# Replacements in a minibinder against an Imm45 family immunity protein

The target is an Imm45 family immunity protein from Aliarcobacter butzleri.

Target sequence: MIDAKNWIEIKDYDKNEIYRGSYFLFNTKYPFEDRVIMMLCQNKIDEEYPFFLITITGNKAGIFPYCVLPKDCLNKDSISVNTNWLINNWNKWVNEETALTSLYIKSNLDISEIDIILTE

Starting binder: HRRFERYLRILEQFPDDILTKNIMPLKKILEAVLEQYGPGSQEYQDSFEALLERMGYAARKVQEKAAQ

Predicted starting complex, target first:
């Protein structure tokens, strides 16, 4: 059983800023596992696409970015992803089949929680 | 590289598809991996295979949608 206090549905996330190191939990399909955790990372290669997501679970963990996010995602006053933009654009940029009610966010991941999440 | 170029040509016909929008920025990241590690490295080979696999799946999906 996943401890719900540590994961929030994206629509219930009450901050405008999502910073690098944040995590997303959602269902995917081939070529990845049915359920993944991806980490938000800064993209230092191309300033037109300042962030990417990379899976941290499964046999594809850490190999290569899954997708990028365009500059449109940025807040004005910080190097962060705008929450409302991400909600409105998740299905256009990340995964067209994600039900937003099954998209969860966590601002930081405690290593002690990883075994609990994966065994449930 | 023949499958990569074939998939790219298919995806370019569908500019609004998710992977089509992602492919050139992801390719730019892949080129950085190649430059740092070299074409014979496991780092580049794993990265190339990861991107190629996603492109093949996406190309199949856009062609199926177009045939409907």

All structures and outcomes here are computed, not measured, with each replacement judged from its predicted interface.

## L30V

What does L30V do in the binder's second helix? The model finds this variant less likely to bind. Both side chains meet the target's F64, but valine is shorter and less suited to a helix, so it may cover the ring less well. The starting design remains the baseline.

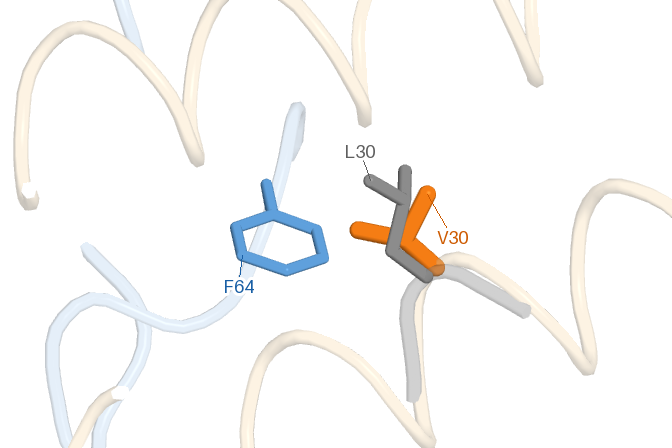
L30V beside target F64, with the old side chain gray, the new one orange and target residues blue. Each close-up shows one of several predicted models, with close polar atoms joined by dashes; the discussion ignores those that don't recur across predictions.

## A50F

How does A50F fare in the third helix? Binding becomes more likely, by the model. Alanine reaches only the target's F64, whereas phenylalanine also meets F32, K60, I63 and Y66. The ring probably fills a largely hydrophobic hollow, outweighing contacts lost at binder N22, L26 and L51. A50F joins the baseline.

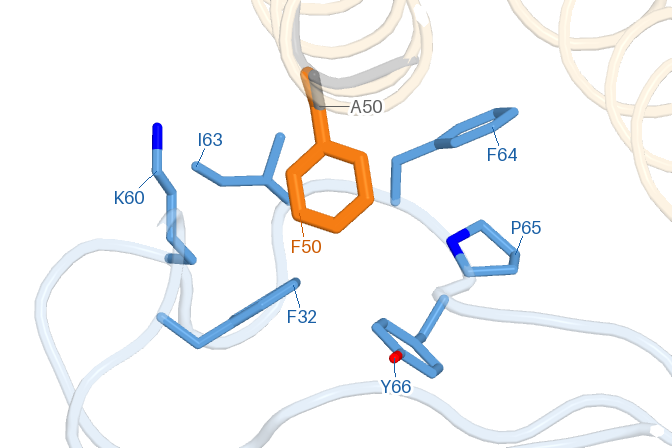
A50F among target F32, K60, I63, F64 and Y66.

## N22P

What follows from N22P in the second helix? Predicted binding is less likely, so N22 stays. Asparagine touches target C67 and hydrogen-bonds to the backbone of target V68. Proline bonds to V68 through its own backbone and meets target W93, but leaves C67. Binder K21 and S47 also lose hydrogen bonds, and K61 a salt bridge, which may explain the setback.

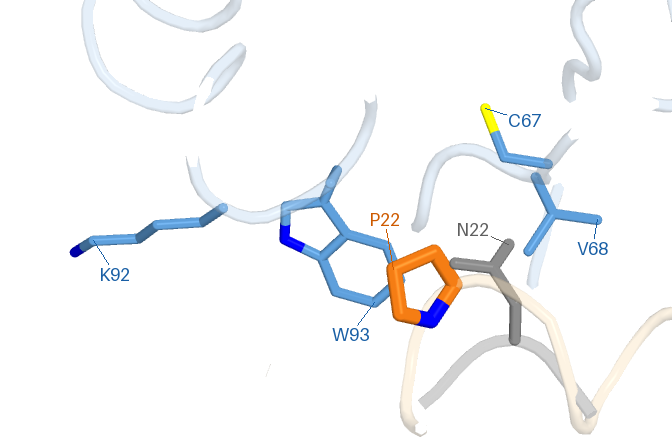
N22P with target C67, V68 and W93.

## Y57E

Does Y57E, in the third helix, matter? It makes the design more likely to bind in the model and enters the baseline. Tyrosine lies against target Y30; glutamate keeps that contact and adds target P31. The added contact may help, but no new salt bridge points to a role for the charge.

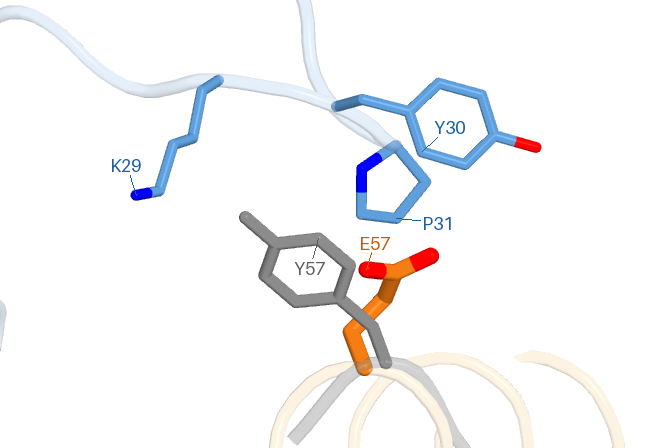
Y57E near target K29, Y30 and P31.

## L30F

What happens with L30F? The variant is far less likely to bind, by the model, and L30 stays. The position still touches target F64, while binder R54 loses target F32. These contacts hardly explain so large a drop, though a rigid ring might crowd the site. Together with L30V, this suggests that leucine's size and shape matter.

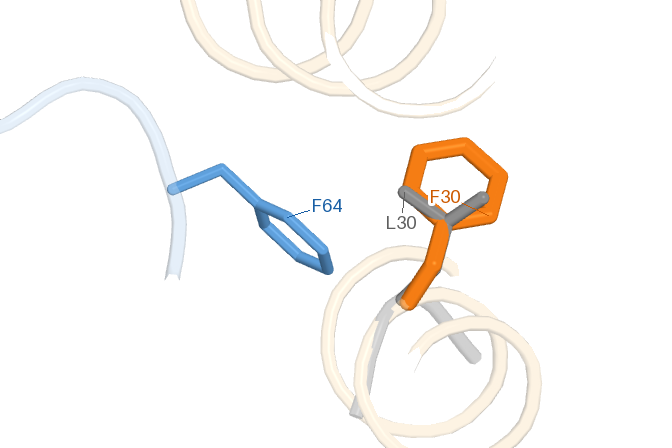
L30F beside target F64.

## I18P

How does the second helix take I18P? The modelled chance of binding is about the same, and the baseline keeps I18. Isoleucine lies along the target from K92 through E96, and proline retains all of these except N95. Proline is often tolerated near the start of a helix, which may apply here.

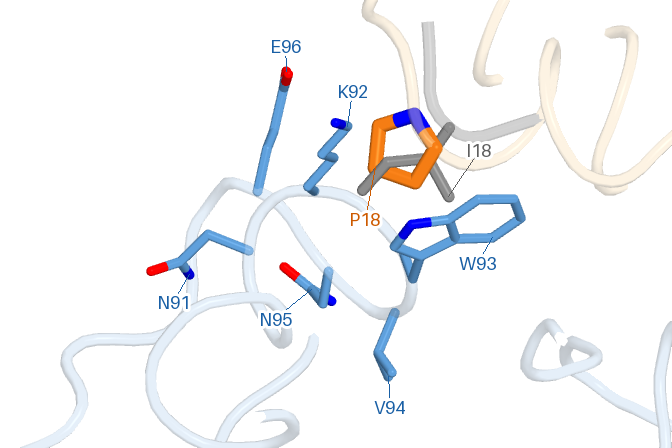
I18P along target N91 through E96.

## R54L

What comes of R54L in the third helix? The model sees little difference, so R54 remains. Arginine rests against target F32 and Y66 and hydrogen-bonds to the Y66 backbone. Leucine gives up that bond, keeps both rings and adds target P31, while binder E53 gains a hydrogen bond to target Y30. The gains and the loss may cancel.

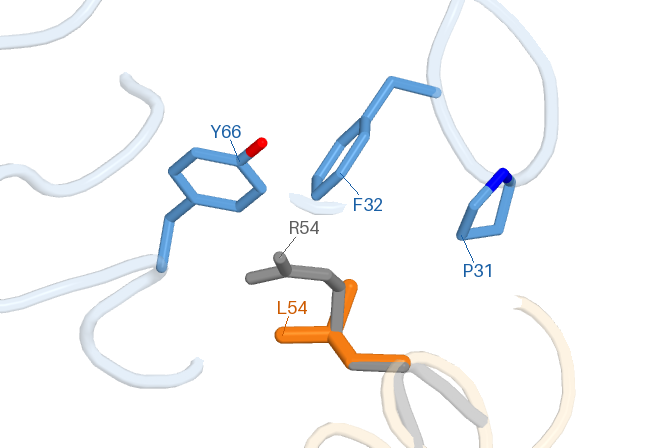
R54L with target P31, F32 and Y66.

## F50Y

What does F50Y, which adds a hydroxyl, change? Predicted binding is about as likely as before, and F50 stays. Tyrosine keeps target F32, K60, I63 and F64 and trades Y66 for P65, while binder S47 loses a hydrogen bond. Either aromatic ring appears to fill this site.

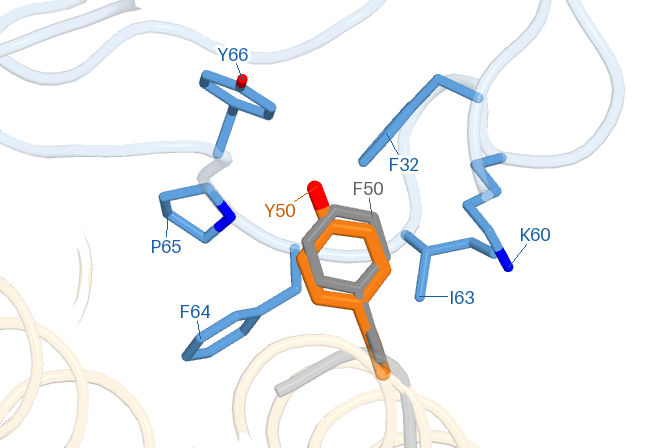
F50Y among target F32, K60, I63, F64, P65 and Y66.

## D46Q

Does D46Q in the binder's third helix make a difference? By the model, hardly any, and the baseline is unchanged. Both aspartate and glutamine only graze target I63, so the charge removed probably has little part in the interface.

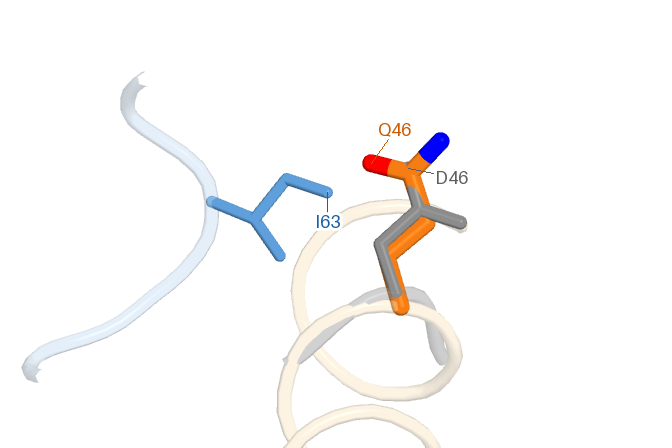
D46Q near target I63.

## K21Y

How does K21Y fare in the second helix? This variant is predicted to be less likely to bind and is set aside. Lysine touches target W93 and hydrogen-bonds to the backbone of target K92. Tyrosine touches both without the bond, and binder I18 loses target E96. The ring's contacts apparently do not make up for these losses.

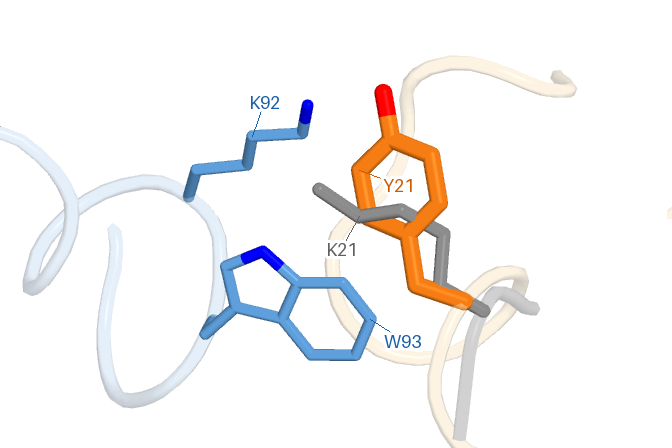
K21Y beside target K92 and W93.

## R54F

What is the effect of R54F? Binding is less likely in the model, so R54 stays. Like leucine, phenylalanine meets target P31, F32 and Y66 without arginine's hydrogen bond, and it also reaches target K60. Since leucine is tolerated, the missing bond alone is an unlikely cause; the ring's bulk may fit poorly.

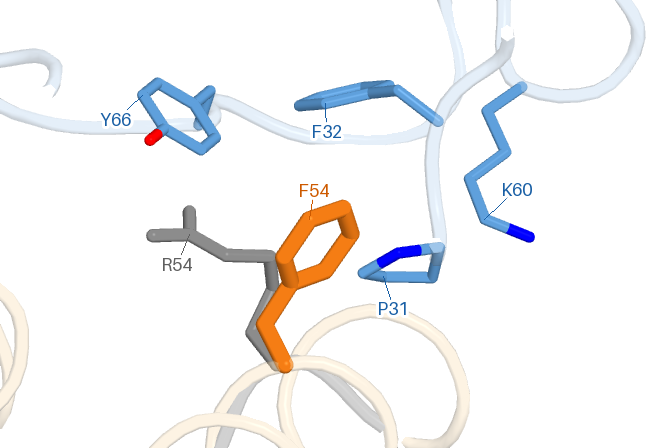
R54F with target P31, F32, K60 and Y66.

## K21H

What about K21H? The model rates it less likely to bind, and the baseline keeps K21. Histidine touches target K92 and W93 but, like tyrosine, loses the bond to the K92 backbone. Binder N22 gains a bond to the backbone of target W93, which seems insufficient to offset a ring at position 21.

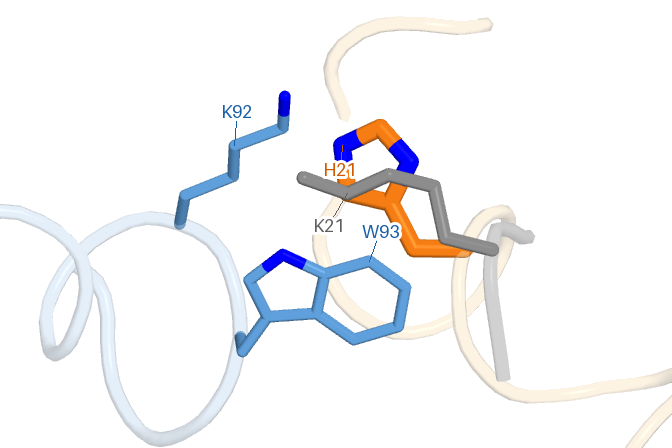
K21H beside target K92 and W93.

## P25A

What does P25A do within the second helix? It raises the predicted likelihood of binding and joins the baseline. Alanine sits against target Y49 and V68, as proline does. Nearby, binder N22 gains contact with target W93 and a bond to its backbone, and binder L26 reaches target Y66. Binder D17 is no longer near the like-charged target E96, though binder I18 loses some contacts. Alanine restores a backbone NH, which may let the helix settle better against the target.

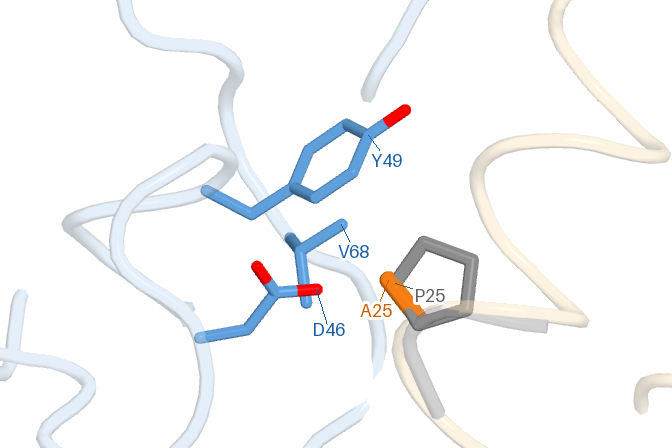
P25A near target D46, Y49 and V68.

## A25M

How does A25M compare? By the model it is less likely to bind, so A25 stays. Methionine keeps target Y49 and V68 and extends to target I45 and D46. However, binder N22, L26 and K28 lose close contact with target W93, Y66 and D46, respectively. The longer side chain may gain its contacts at its neighbors' expense.

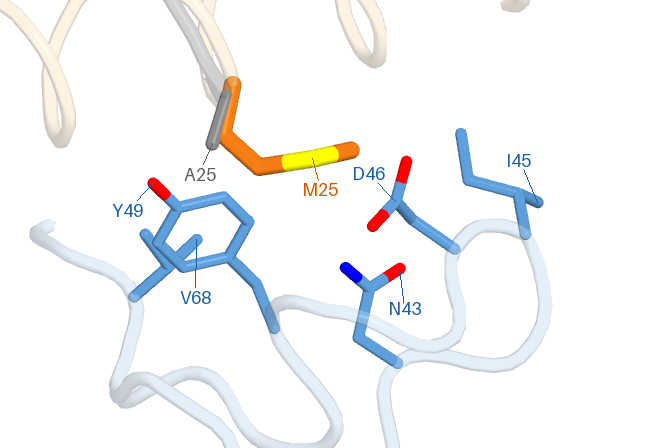
A25M among target I45, D46, Y49 and V68.

## K21E

What follows when K21E reverses a charge? The predicted chance of binding barely moves, and K21 remains. In this baseline, lysine only brushes target Y49 and W93 and no longer bonds to target K92, so there may be little to lose. Glutamate contacts Y49 and W93 and hydrogen-bonds to Y49, without evident benefit.

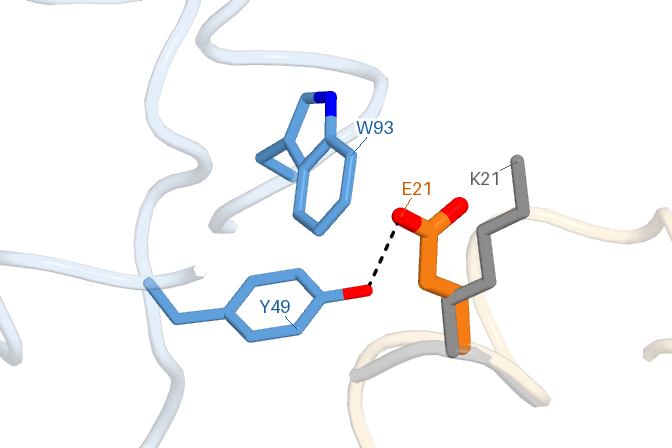
K21E beside target Y49 and W93.

## A32V

Does A32V in the second helix change anything? The model finds binding about equally likely, so A32 stays. Both side chains touch target I45, and valine's extra bulk finds no new partner.

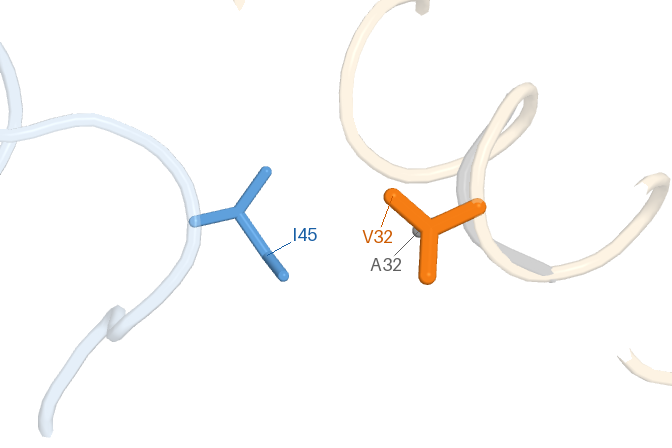
A32V beside target I45.

## A50F, Y57E and P25A together

The best design carries these three replacements. By the model it is far more likely to bind than the starting design, and its interface is predicted with confidence.

Final binder: HRRFERYLRILEQFPDDILTKNIMALKKILEAVLEQYGPGSQEYQDSFEFLLERMGEAARKVQEKAAQ

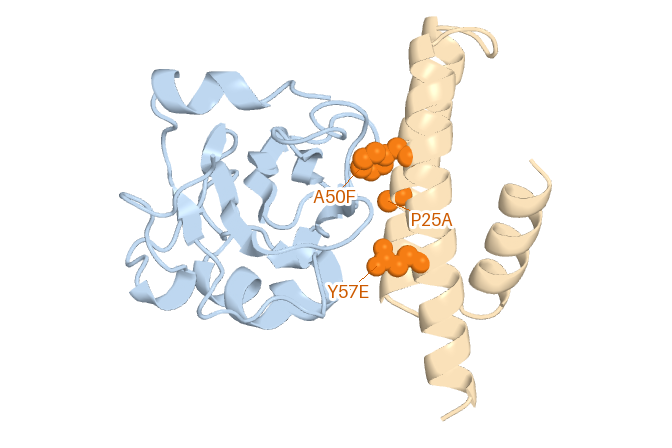
The final complex, with the target pale blue, the binder pale orange and the side chains from P25A, A50F and Y57E as orange spheres.

## What this target wants from a binder

The predictions favor a hydrophobic cluster around target F64, built from binder L26, I29, L30, F50 and L51. Leucine is preferred at position 30, and phenylalanine or tyrosine at 50. Position 25 does best with a small, helix-friendly alanine. Glutamate is favored over tyrosine at 57, although it is not among the final design's main contacts.

Polar contacts flank this core. Binder N22 bonds to the backbone of target V68 and W93, and binder R54 to that of target Y66, although leucine serves about as well at 54. Binder K28, E53 and K61 form salt bridges with target D46, K60 and E96, respectively, but no variant tests them directly.

The predictions tolerate the replacements tried at binder positions 18, 32 and 46. They disfavor proline at 22, methionine at 25, aromatic rings at 21, phenylalanine at 54, valine at 30 and, above all, phenylalanine at 30.